Side-chain changes in a minibinder against a Knr4/Smi1-like protein

A phenylalanine, flanked by an aspartate and a leucine, sits in a loop of the Knr4/Smi1-like domain-containing protein from Exiguobacterium, placing an aromatic ring amid a largely acidic site. An 81-residue minibinder meets this target through its N-terminal loop and its first and third helices. All structures and binding effects described here are computed, and none of the binders has been made or tested.

Target sequence: MTTDELKVLLPTEELEIKLEDIEGLPRFAFINENVRFEEVQDEYQDDEEPWPDELYVIGYEDFLGDPVCVNIETNHVVIVSHETFEVEETLSTSVKDWLR

Starting binder sequence: SPYIPFKDLSPEERAARKVAMYERHIQRMFDKYREYLTPAQIAEMERQMAQPSPSPEAANQKLKELAAIVIGRLKELKAAQ

Structure prediction before any mutation:
């Protein structure tokens, strides 16, 4: 999908979404919408490890605040480690279904 | 206020931006979970949050340590149910 298509799907106010429990604790994602994608991604940018081109930050997860992203090539919703920029968890295979 | 892209920042400014990001997340986590924490835990978290982070690595370590306090407390409360 394009970034313009993704922006149309995002909520205009912060949205809290319940995730699968982690270590027996309830865990949430916070989807935050009106932030420019470049600004949010720049905050996760590392001088030594560039941010992946296909991953667009749409929010963050509970506790450690790892970014919640959409892969615009696959439409998957993922949690990415803020330390390694590797996918830690796939939340959905369809951002449209996940944000319904 | 004007946004300055990451590529146009000095190394010092890039580091400061990353520290601020970690500190904003620590603050959001503290505000959300404050009502579940003991007075001693609140005091300890406030003490650490008041200390400047000299680097992004230090701010990241602080985030992990403070998250462990919150998670440990939430596990205690769950076990007491």
């Amino acid at each position: 999908m394009t970034t313009d298509e993704l922006k149309v799907l995002l909520p205009t106010e912060e949205l809290e979404i319940k995730l699968e429990d982690i270590e027996g604790l309830p865990r949430f994602a916070f989807i935050n919408e009106n932030v420019r994608f470049e600004e949010v991604q720049d905050e996760y940018q590392d001088d030594e490890e560039p941010w992946p081109d296909e991953l667009y930050v749409i929010g963050y997860e509970d506790f450690l605040g790892d970014p919640v992203c959409v892969n615009i090539e696959t439409n998957h919703v993922v949690i990415v480690s803020h330390e390694t920029f590797e996918v830690e968890e796939t939340l959905s295979t369809s951002v449209k279904d996940w944000l319904r | 206020s004007p946004y300055i892209p990451f590529k146009d920042l000095s190394p010092e400014e890039r580091a400061a931006r990353k520290v601020a990001m970690y500190e904003r997340h620590i603050q959001r986590m503290f505000d959300k979970y404050r009502e579940y924490l003991t007075p001693a835990q609140i005091a300890e978290m406030e003490r650490q949050m008041a200390q400047p982070s000299p680097s992004p690595e230090a701010a990241n370590q602080k985030l992990k340590e403070l998250a462990a306090i919150v998670i440990g407390r939430l596990k205690e409360l769950k076990a007491a149910q």

Each variant is built on and compared with the reference, the best design so far, which is initially the starting binder. Mutations always refer to the binder.

1. Y3V, M21L and Y33L replace a loop tyrosine hydrogen-bonded to target D42, a helix 1 methionine against target E43 and Y44, and a helix 1 tyrosine against target D62 and F63. Computed binding goes down sharply. The binder cannot be placed reliably, so its new contacts are unknown, although losing the tyrosines' hydrogen bonds may contribute.

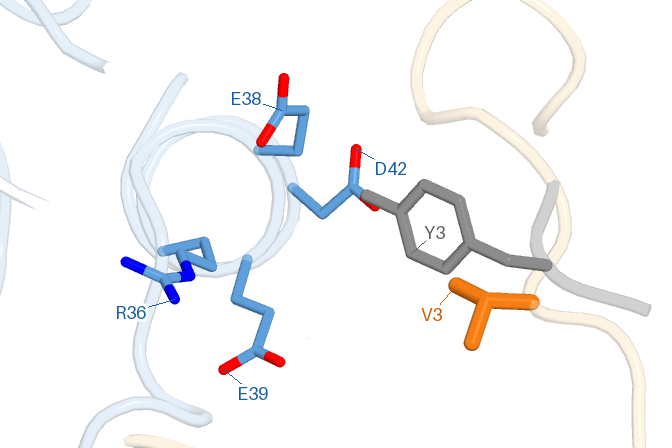
Y3V near target E39 and D42, with the old side chain gray, the new one orange and target residues blue. Throughout, dashed lines are the polar contacts of just the one model drawn; some don't hold up in repeat predictions, and the text doesn't count them.

2. R14K, R17G and L74H alter a salt bridge to target D47, a contact with target E43, and helix 3 packing against target L25 and F63, respectively. The predicted effect is strongly negative. Lysine keeps the bridge, but glycine loses contact and histidine leaves target F63. Glycine may also destabilize helix 1.

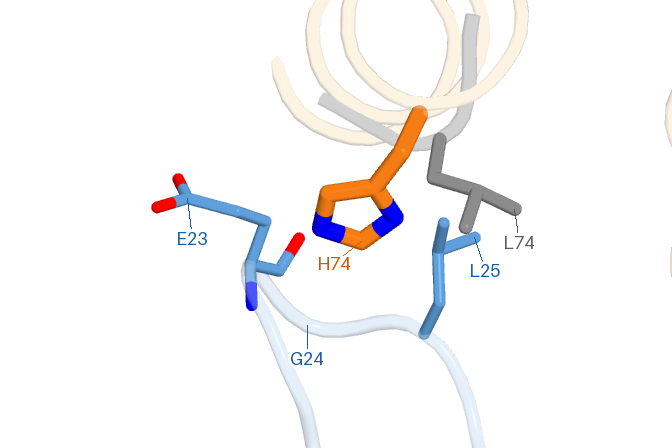
L74H beside target E23, G24 and L25, with the old binder laid onto the new pose.

3. Y3R, R17Y, R28V and K32R change residues touching, in order, target D42, E43, Y60 and the acidic pair E16 and D62. The set is predicted to weaken binding greatly. The binder shifts, and its positions 3 and 17 disengage, though R32 retains the salt bridges. Losing hold of the target's acidic helix is a plausible cause.

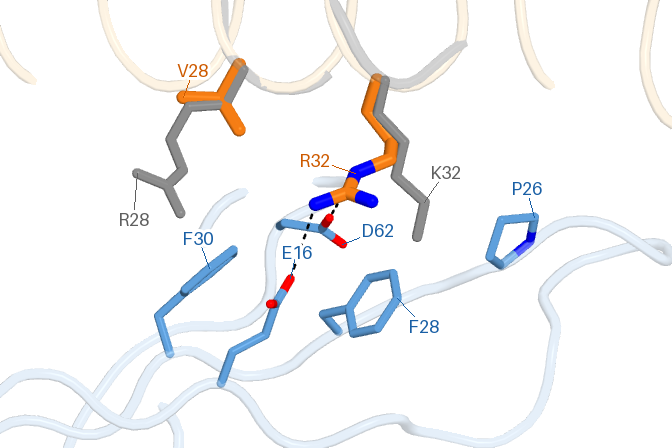
K32R and R28V near target E16, F28 and D62, with the old binder superimposed on the new pose.

4. Y3V and F6R replace loop aromatics resting on target D42, M21N changes a contact with target E43 and Y44, and A67W enlarges a residue just reaching target F63 and L64. Computed binding falls steeply. Tryptophan gains packing, but the binder moves and helix 1 loses contacts with target E43 and Y60, perhaps displaced by the added bulk.

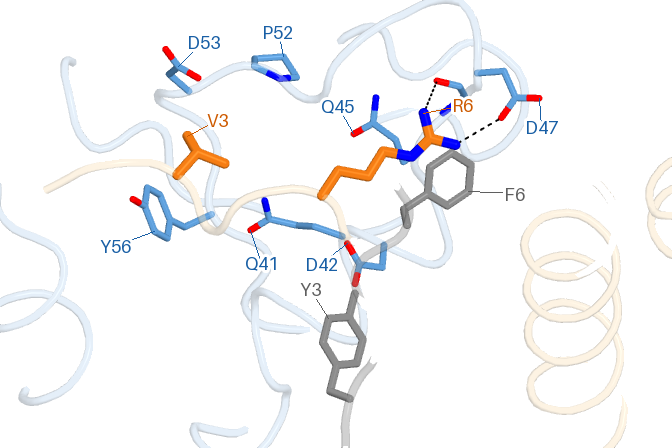
F6R and Y3V near target Q45, D53 and Y56, with the old binder overlaid on the new pose.

5. F6T removes a loop ring lying against target D42 and Q45, while L74A shortens the leucine touching target L25 and F63. The pair is predicted to improve binding and becomes the reference. Threonine keeps the backbone hydrogen bond to target D42 and bonds further with that residue, while alanine fits against target E23 and L25. A hydroxyl probably suits the aspartate better than a ring does, but either mutation could be responsible.

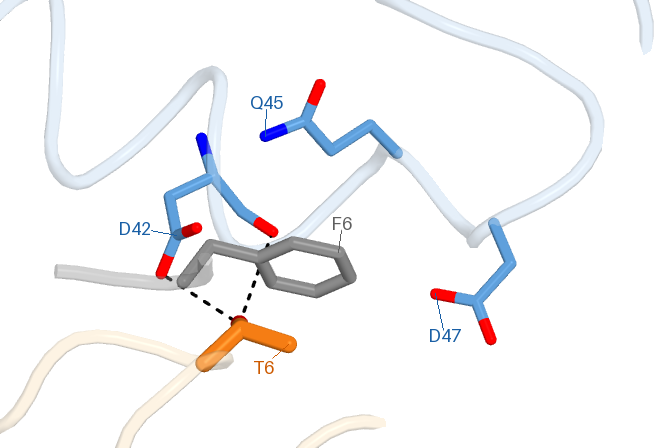
F6T beside target D42, Q45 and D47.

6. R17F, L63K and K64D replace an arginine paired with target D42, a leucine against target L64, and a lysine paired with target E83. They are predicted to be very harmful. No dependable binding arrangement emerges, but removing positive charges from acidic partners, and putting aspartate near glutamate, is likely unfavorable.

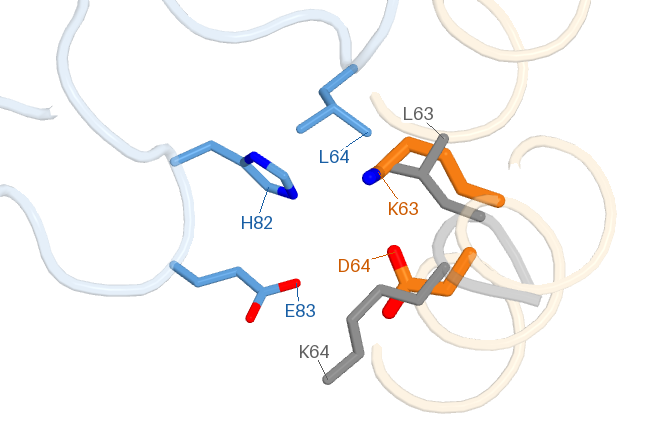
L63K and K64D near target L64, H82 and E83.

7. Y33W enlarges a tyrosine that now touches target L25 and F63 and bonds to the target P26 backbone; L63F enlarges the leucine against target L64. The variant is predicted to impair binding severely. Tryptophan bonds to the target F63 backbone instead, while binder M29, A67 and V70 lose contact with that residue. The larger rings may disturb the packing around it.

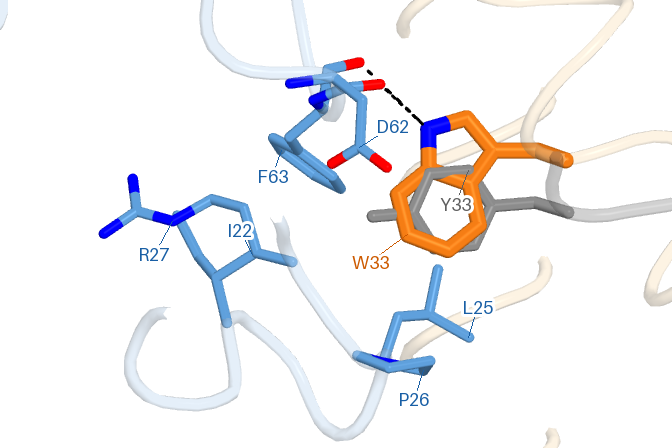
Y33W among target L25, P26 and F63.

8. H25V and M29P alter helix 1 contacts with target G65 and F63; N60S and K75F alter helix 3 contacts with target H82 and E83, and with E23. Computed binding drops markedly. These contacts persist and so do not explain the result, though proline may distort helix 1.

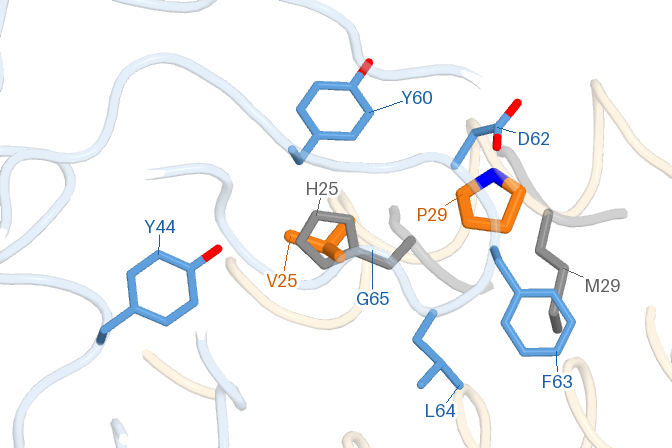
H25V and M29P near target D62, F63 and G65.

9. Y33N shrinks the tyrosine spanning target L25, P26 and F63, and L63F again replaces the leucine beside target L64. The predicted effect is large and negative. Asparagine reaches target F63 but neither L25 nor P26, suggesting that it is too short. The new phenylalanine, touching target L64 and H82, is shared with variant 7 and could account for both losses.

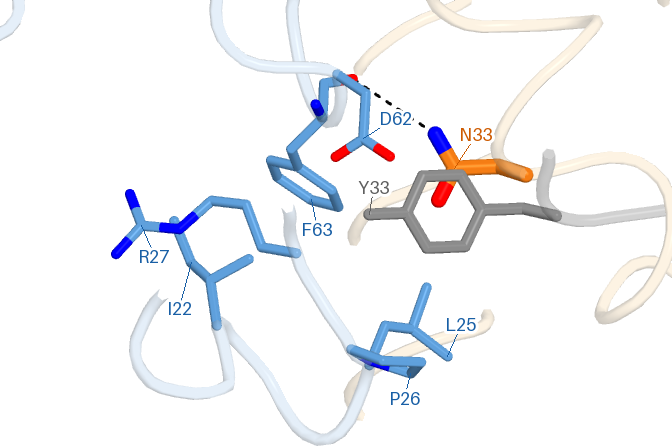
Y33N near target L25, P26 and F63.

10. K32H replaces a lysine bridged to target D62, G72S changes a position without stable target contact, and A74L restores leucine beside target E23 and L25. Computed binding goes down. Histidine touches target D62 without the salt bridge, and binder positions 71 and 74 lose target E23, hinting that leucine fits less snugly than alanine.

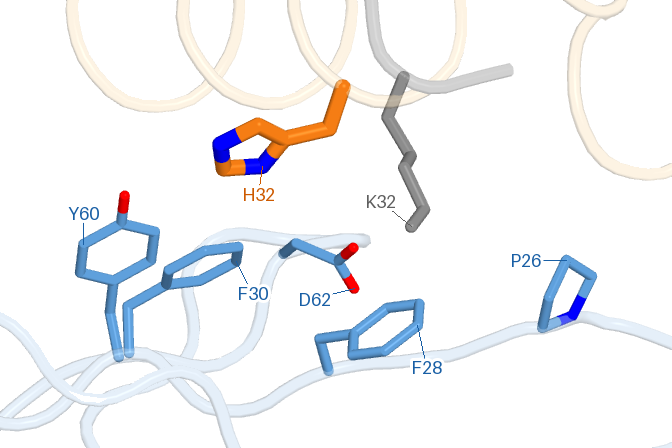
K32H near target F28, F30 and D62.

11. M29R and K75Y replace residues resting against target F63 and E23, respectively. Together they are predicted to weaken binding substantially. Arginine adds hydrogen bonds to the target backbone at F63 and L64, and tyrosine still meets target E23. The contacts offer no clear explanation, although partly burying a charge could be costly.

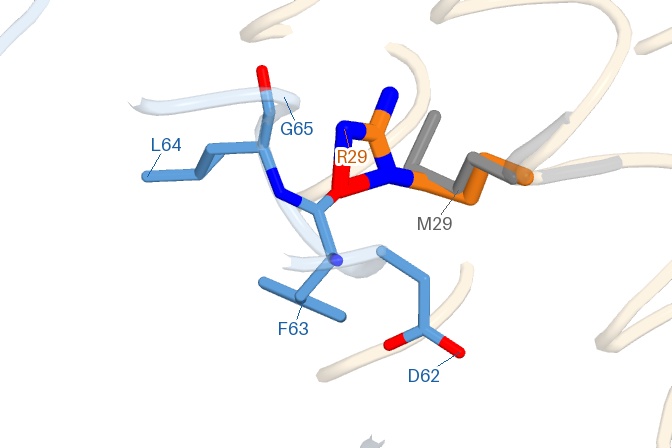
M29R beside target F63 and L64.

12. R28V replaces an arginine grazing target Y60, K32H the lysine paired with target D62, and L63I the leucine against target L64. This combination is predicted to strengthen binding and is carried forward. Valine settles against target Y60 and D62, histidine meets target F30 and hydrogen-bonds to D62, and isoleucine makes only light contact. R28V and K32H each appeared in an unfavorable variant, so these neighbors on helix 1 may work best together.

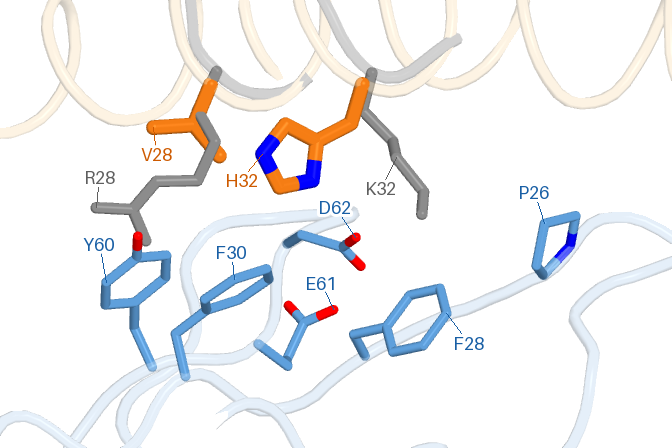
K32H and R28V near target F30, Y60 and D62.

13. R14Q and K18M replace basic residues bonded to target D47 and to the target backbone at E43 and Y44. I71F changes a contact with target I22, E23 and F63, and L77V a marginal one with target L25. The set is predicted to be highly harmful. Phenylalanine keeps the same partners, whereas the polar bonds from helix 1 disappear, making their loss the likelier cause.

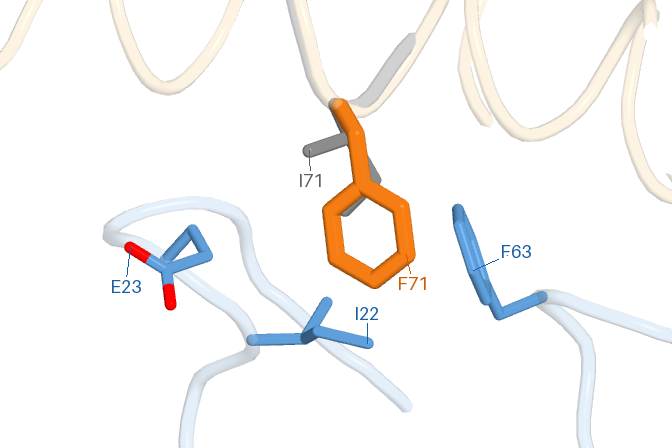
I71F against target I22, E23 and F63.

14. M29Q, Y33S and A67L all change neighbors of target F63, with the tyrosine also bonding to target P26 and D62. The predicted effect is negative. Leucine adds contact with target L64, but glutamine only brushes the surface and serine disengages, probably leaving target F63 less well covered.

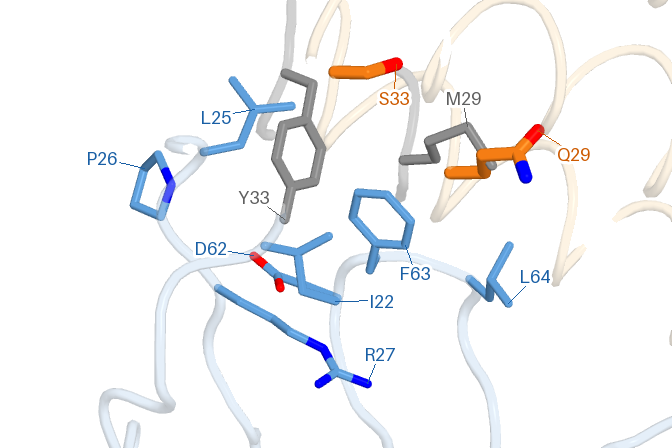
Y33S and M29Q near target P26, D62 and F63.

15. H25M and Y36I replace helix 1 rings touching target G65 and target L25 and P26, respectively; I71F and K75R alter helix 3 near target E23. These mutations are predicted to impair binding. Methionine and phenylalanine pack more broadly, but isoleucine scarcely reaches target L25. Arginine bridges to target E23 as binder K78 loses its own bridge, an exchange that may bring little net gain.

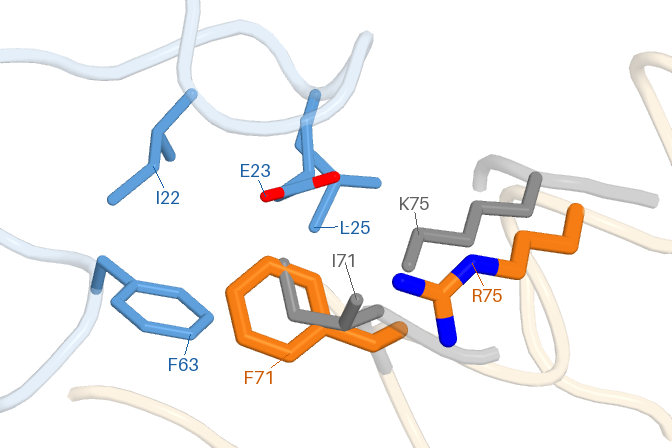
I71F and K75R near target I22, E23 and F63.

16. K18L and R24Y replace residues bonded to target E43, while V28H and Y33K replace residues against target D62. Computed binding declines. Binder K33 forms a salt bridge with target D62 and H28 meets target F30, but the bonds to target E43 are lost, as is binder R14's bridge. The new charge pair apparently cannot compensate.

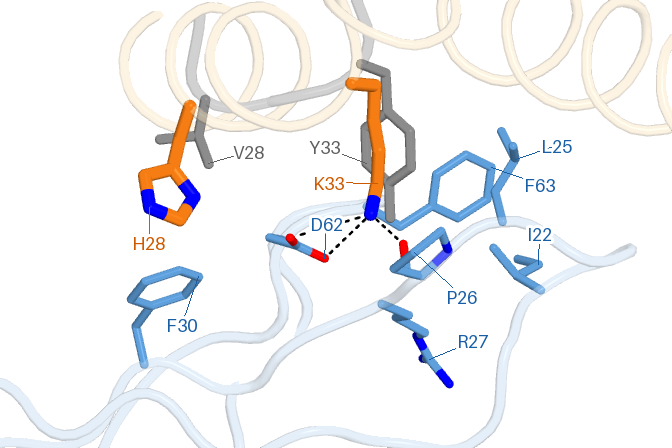
Y33K and V28H near target P26, F30 and D62.

17. R14M, K18V and L77S change the salt bridge to target D47, the hydrogen bonds to target E43 and Y44, and a faint contact with target L25. The variant is predicted to weaken binding greatly. None of the replacements engages the target firmly. As in variant 13, lost positive charge is a likely reason, though both variants also mutate binder L77.

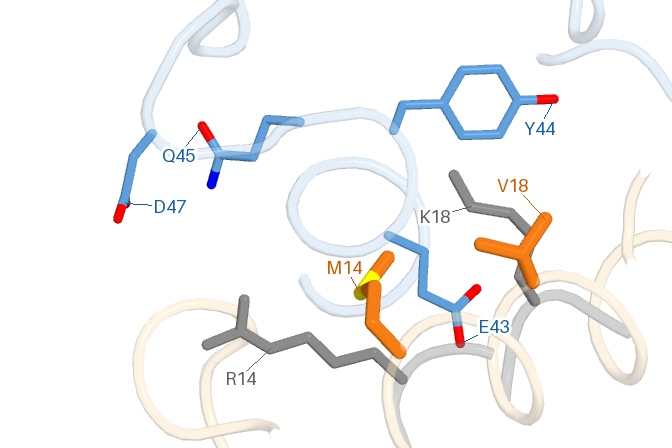
K18V and R14M near target E43, Y44 and D47.

18. R24S removes a salt bridge to target E43, H25F replaces a histidine bonded to the target G65 backbone, A67S alters a contact with target F63, and G72S changes a noncontacting position. The set is predicted to be helpful and becomes the reference. Phenylalanine lies against target Y44, G65 and H82, while of the serines only S67 touches the target. Aromatic packing may outweigh the lost polar bonds, although H25F is not examined alone.

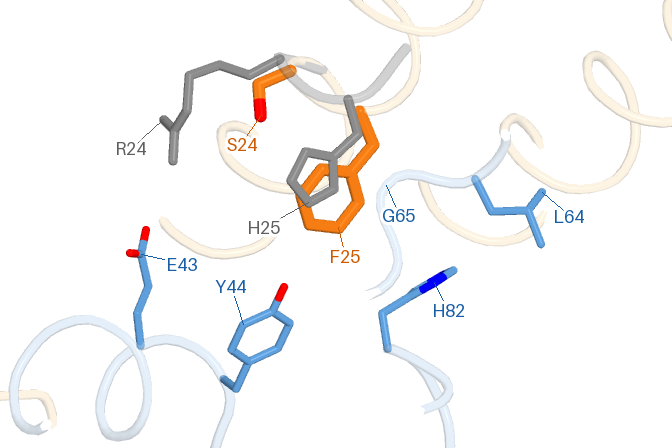
H25F and R24S near target E43, Y44, G65 and H82.

19. T6N changes the threonine bonded to target D42, and M21F the methionine against target E43 and Y44. V28R and A74L restore the original residues near target Y60 and L25. Computed binding goes down steeply. Asparagine retains backbone bonding and arginine gains a bridge to target E14, but phenylalanine loses target E43 and leucine loses target E23. The larger side chains may seat less closely.

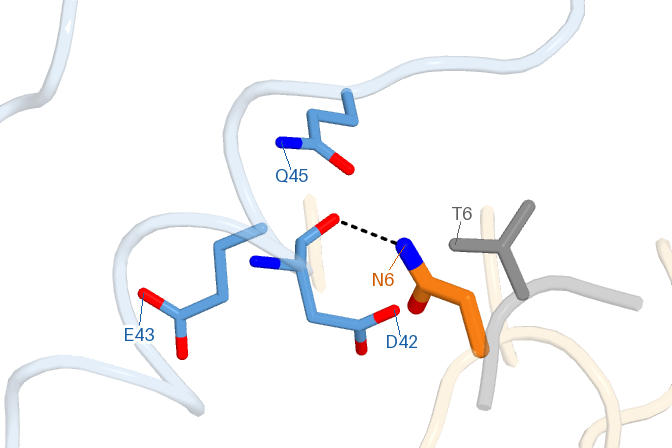
T6N beside target D42, E43 and Q45.

The best design overall is variant 18, which is predicted to bind far better than the starting binder and has a confidently modelled interface. It carries F6T, R24S, H25F, R28V, K32H, L63I, A67S, G72S and L74A.

Final binder sequence: SPYIPTKDLSPEERAARKVAMYESFIQVMFDHYREYLTPAQIAEMERQMAQPSPSPEAANQKIKELSAIVISRAKELKAAQ

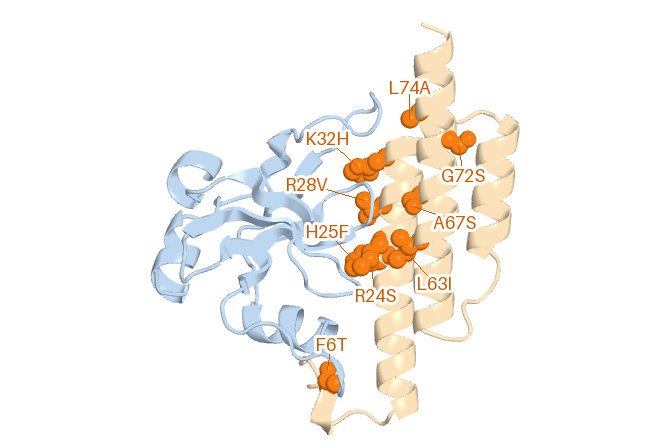
The final complex, with the target pale blue, the binder pale orange and side chains that differ from the start as orange spheres.

The predictions favor a closely packed center bordered by polar and basic residues, although every positional preference is inferred from grouped mutations. Around target F63, they favor moderately sized nonpolar side chains at binder positions 29, 70 and 71, with Y33 supplying both a ring and hydrogen bonds. Binder M21 and aromatic F25 cover target Y44, compact V28 and H32 meet target D62, and Y36 and small A74 lie against target L25.

At the edges, the favored binder offers hydroxyls from Y3 and T6 to target D42, and hydrogen bonds from K18 to the target backbone and from N60 to target H82 and E83. Its R14, R17, K64 and K78 pair with target D47, D42, E83 and E23, respectively. The predictions argue against removing the basic residues at binder positions 14, 17 and 18, replacing Y3 or Y33, adding bulk at 63, 67, 71 or 74, and placing proline or arginine at 29.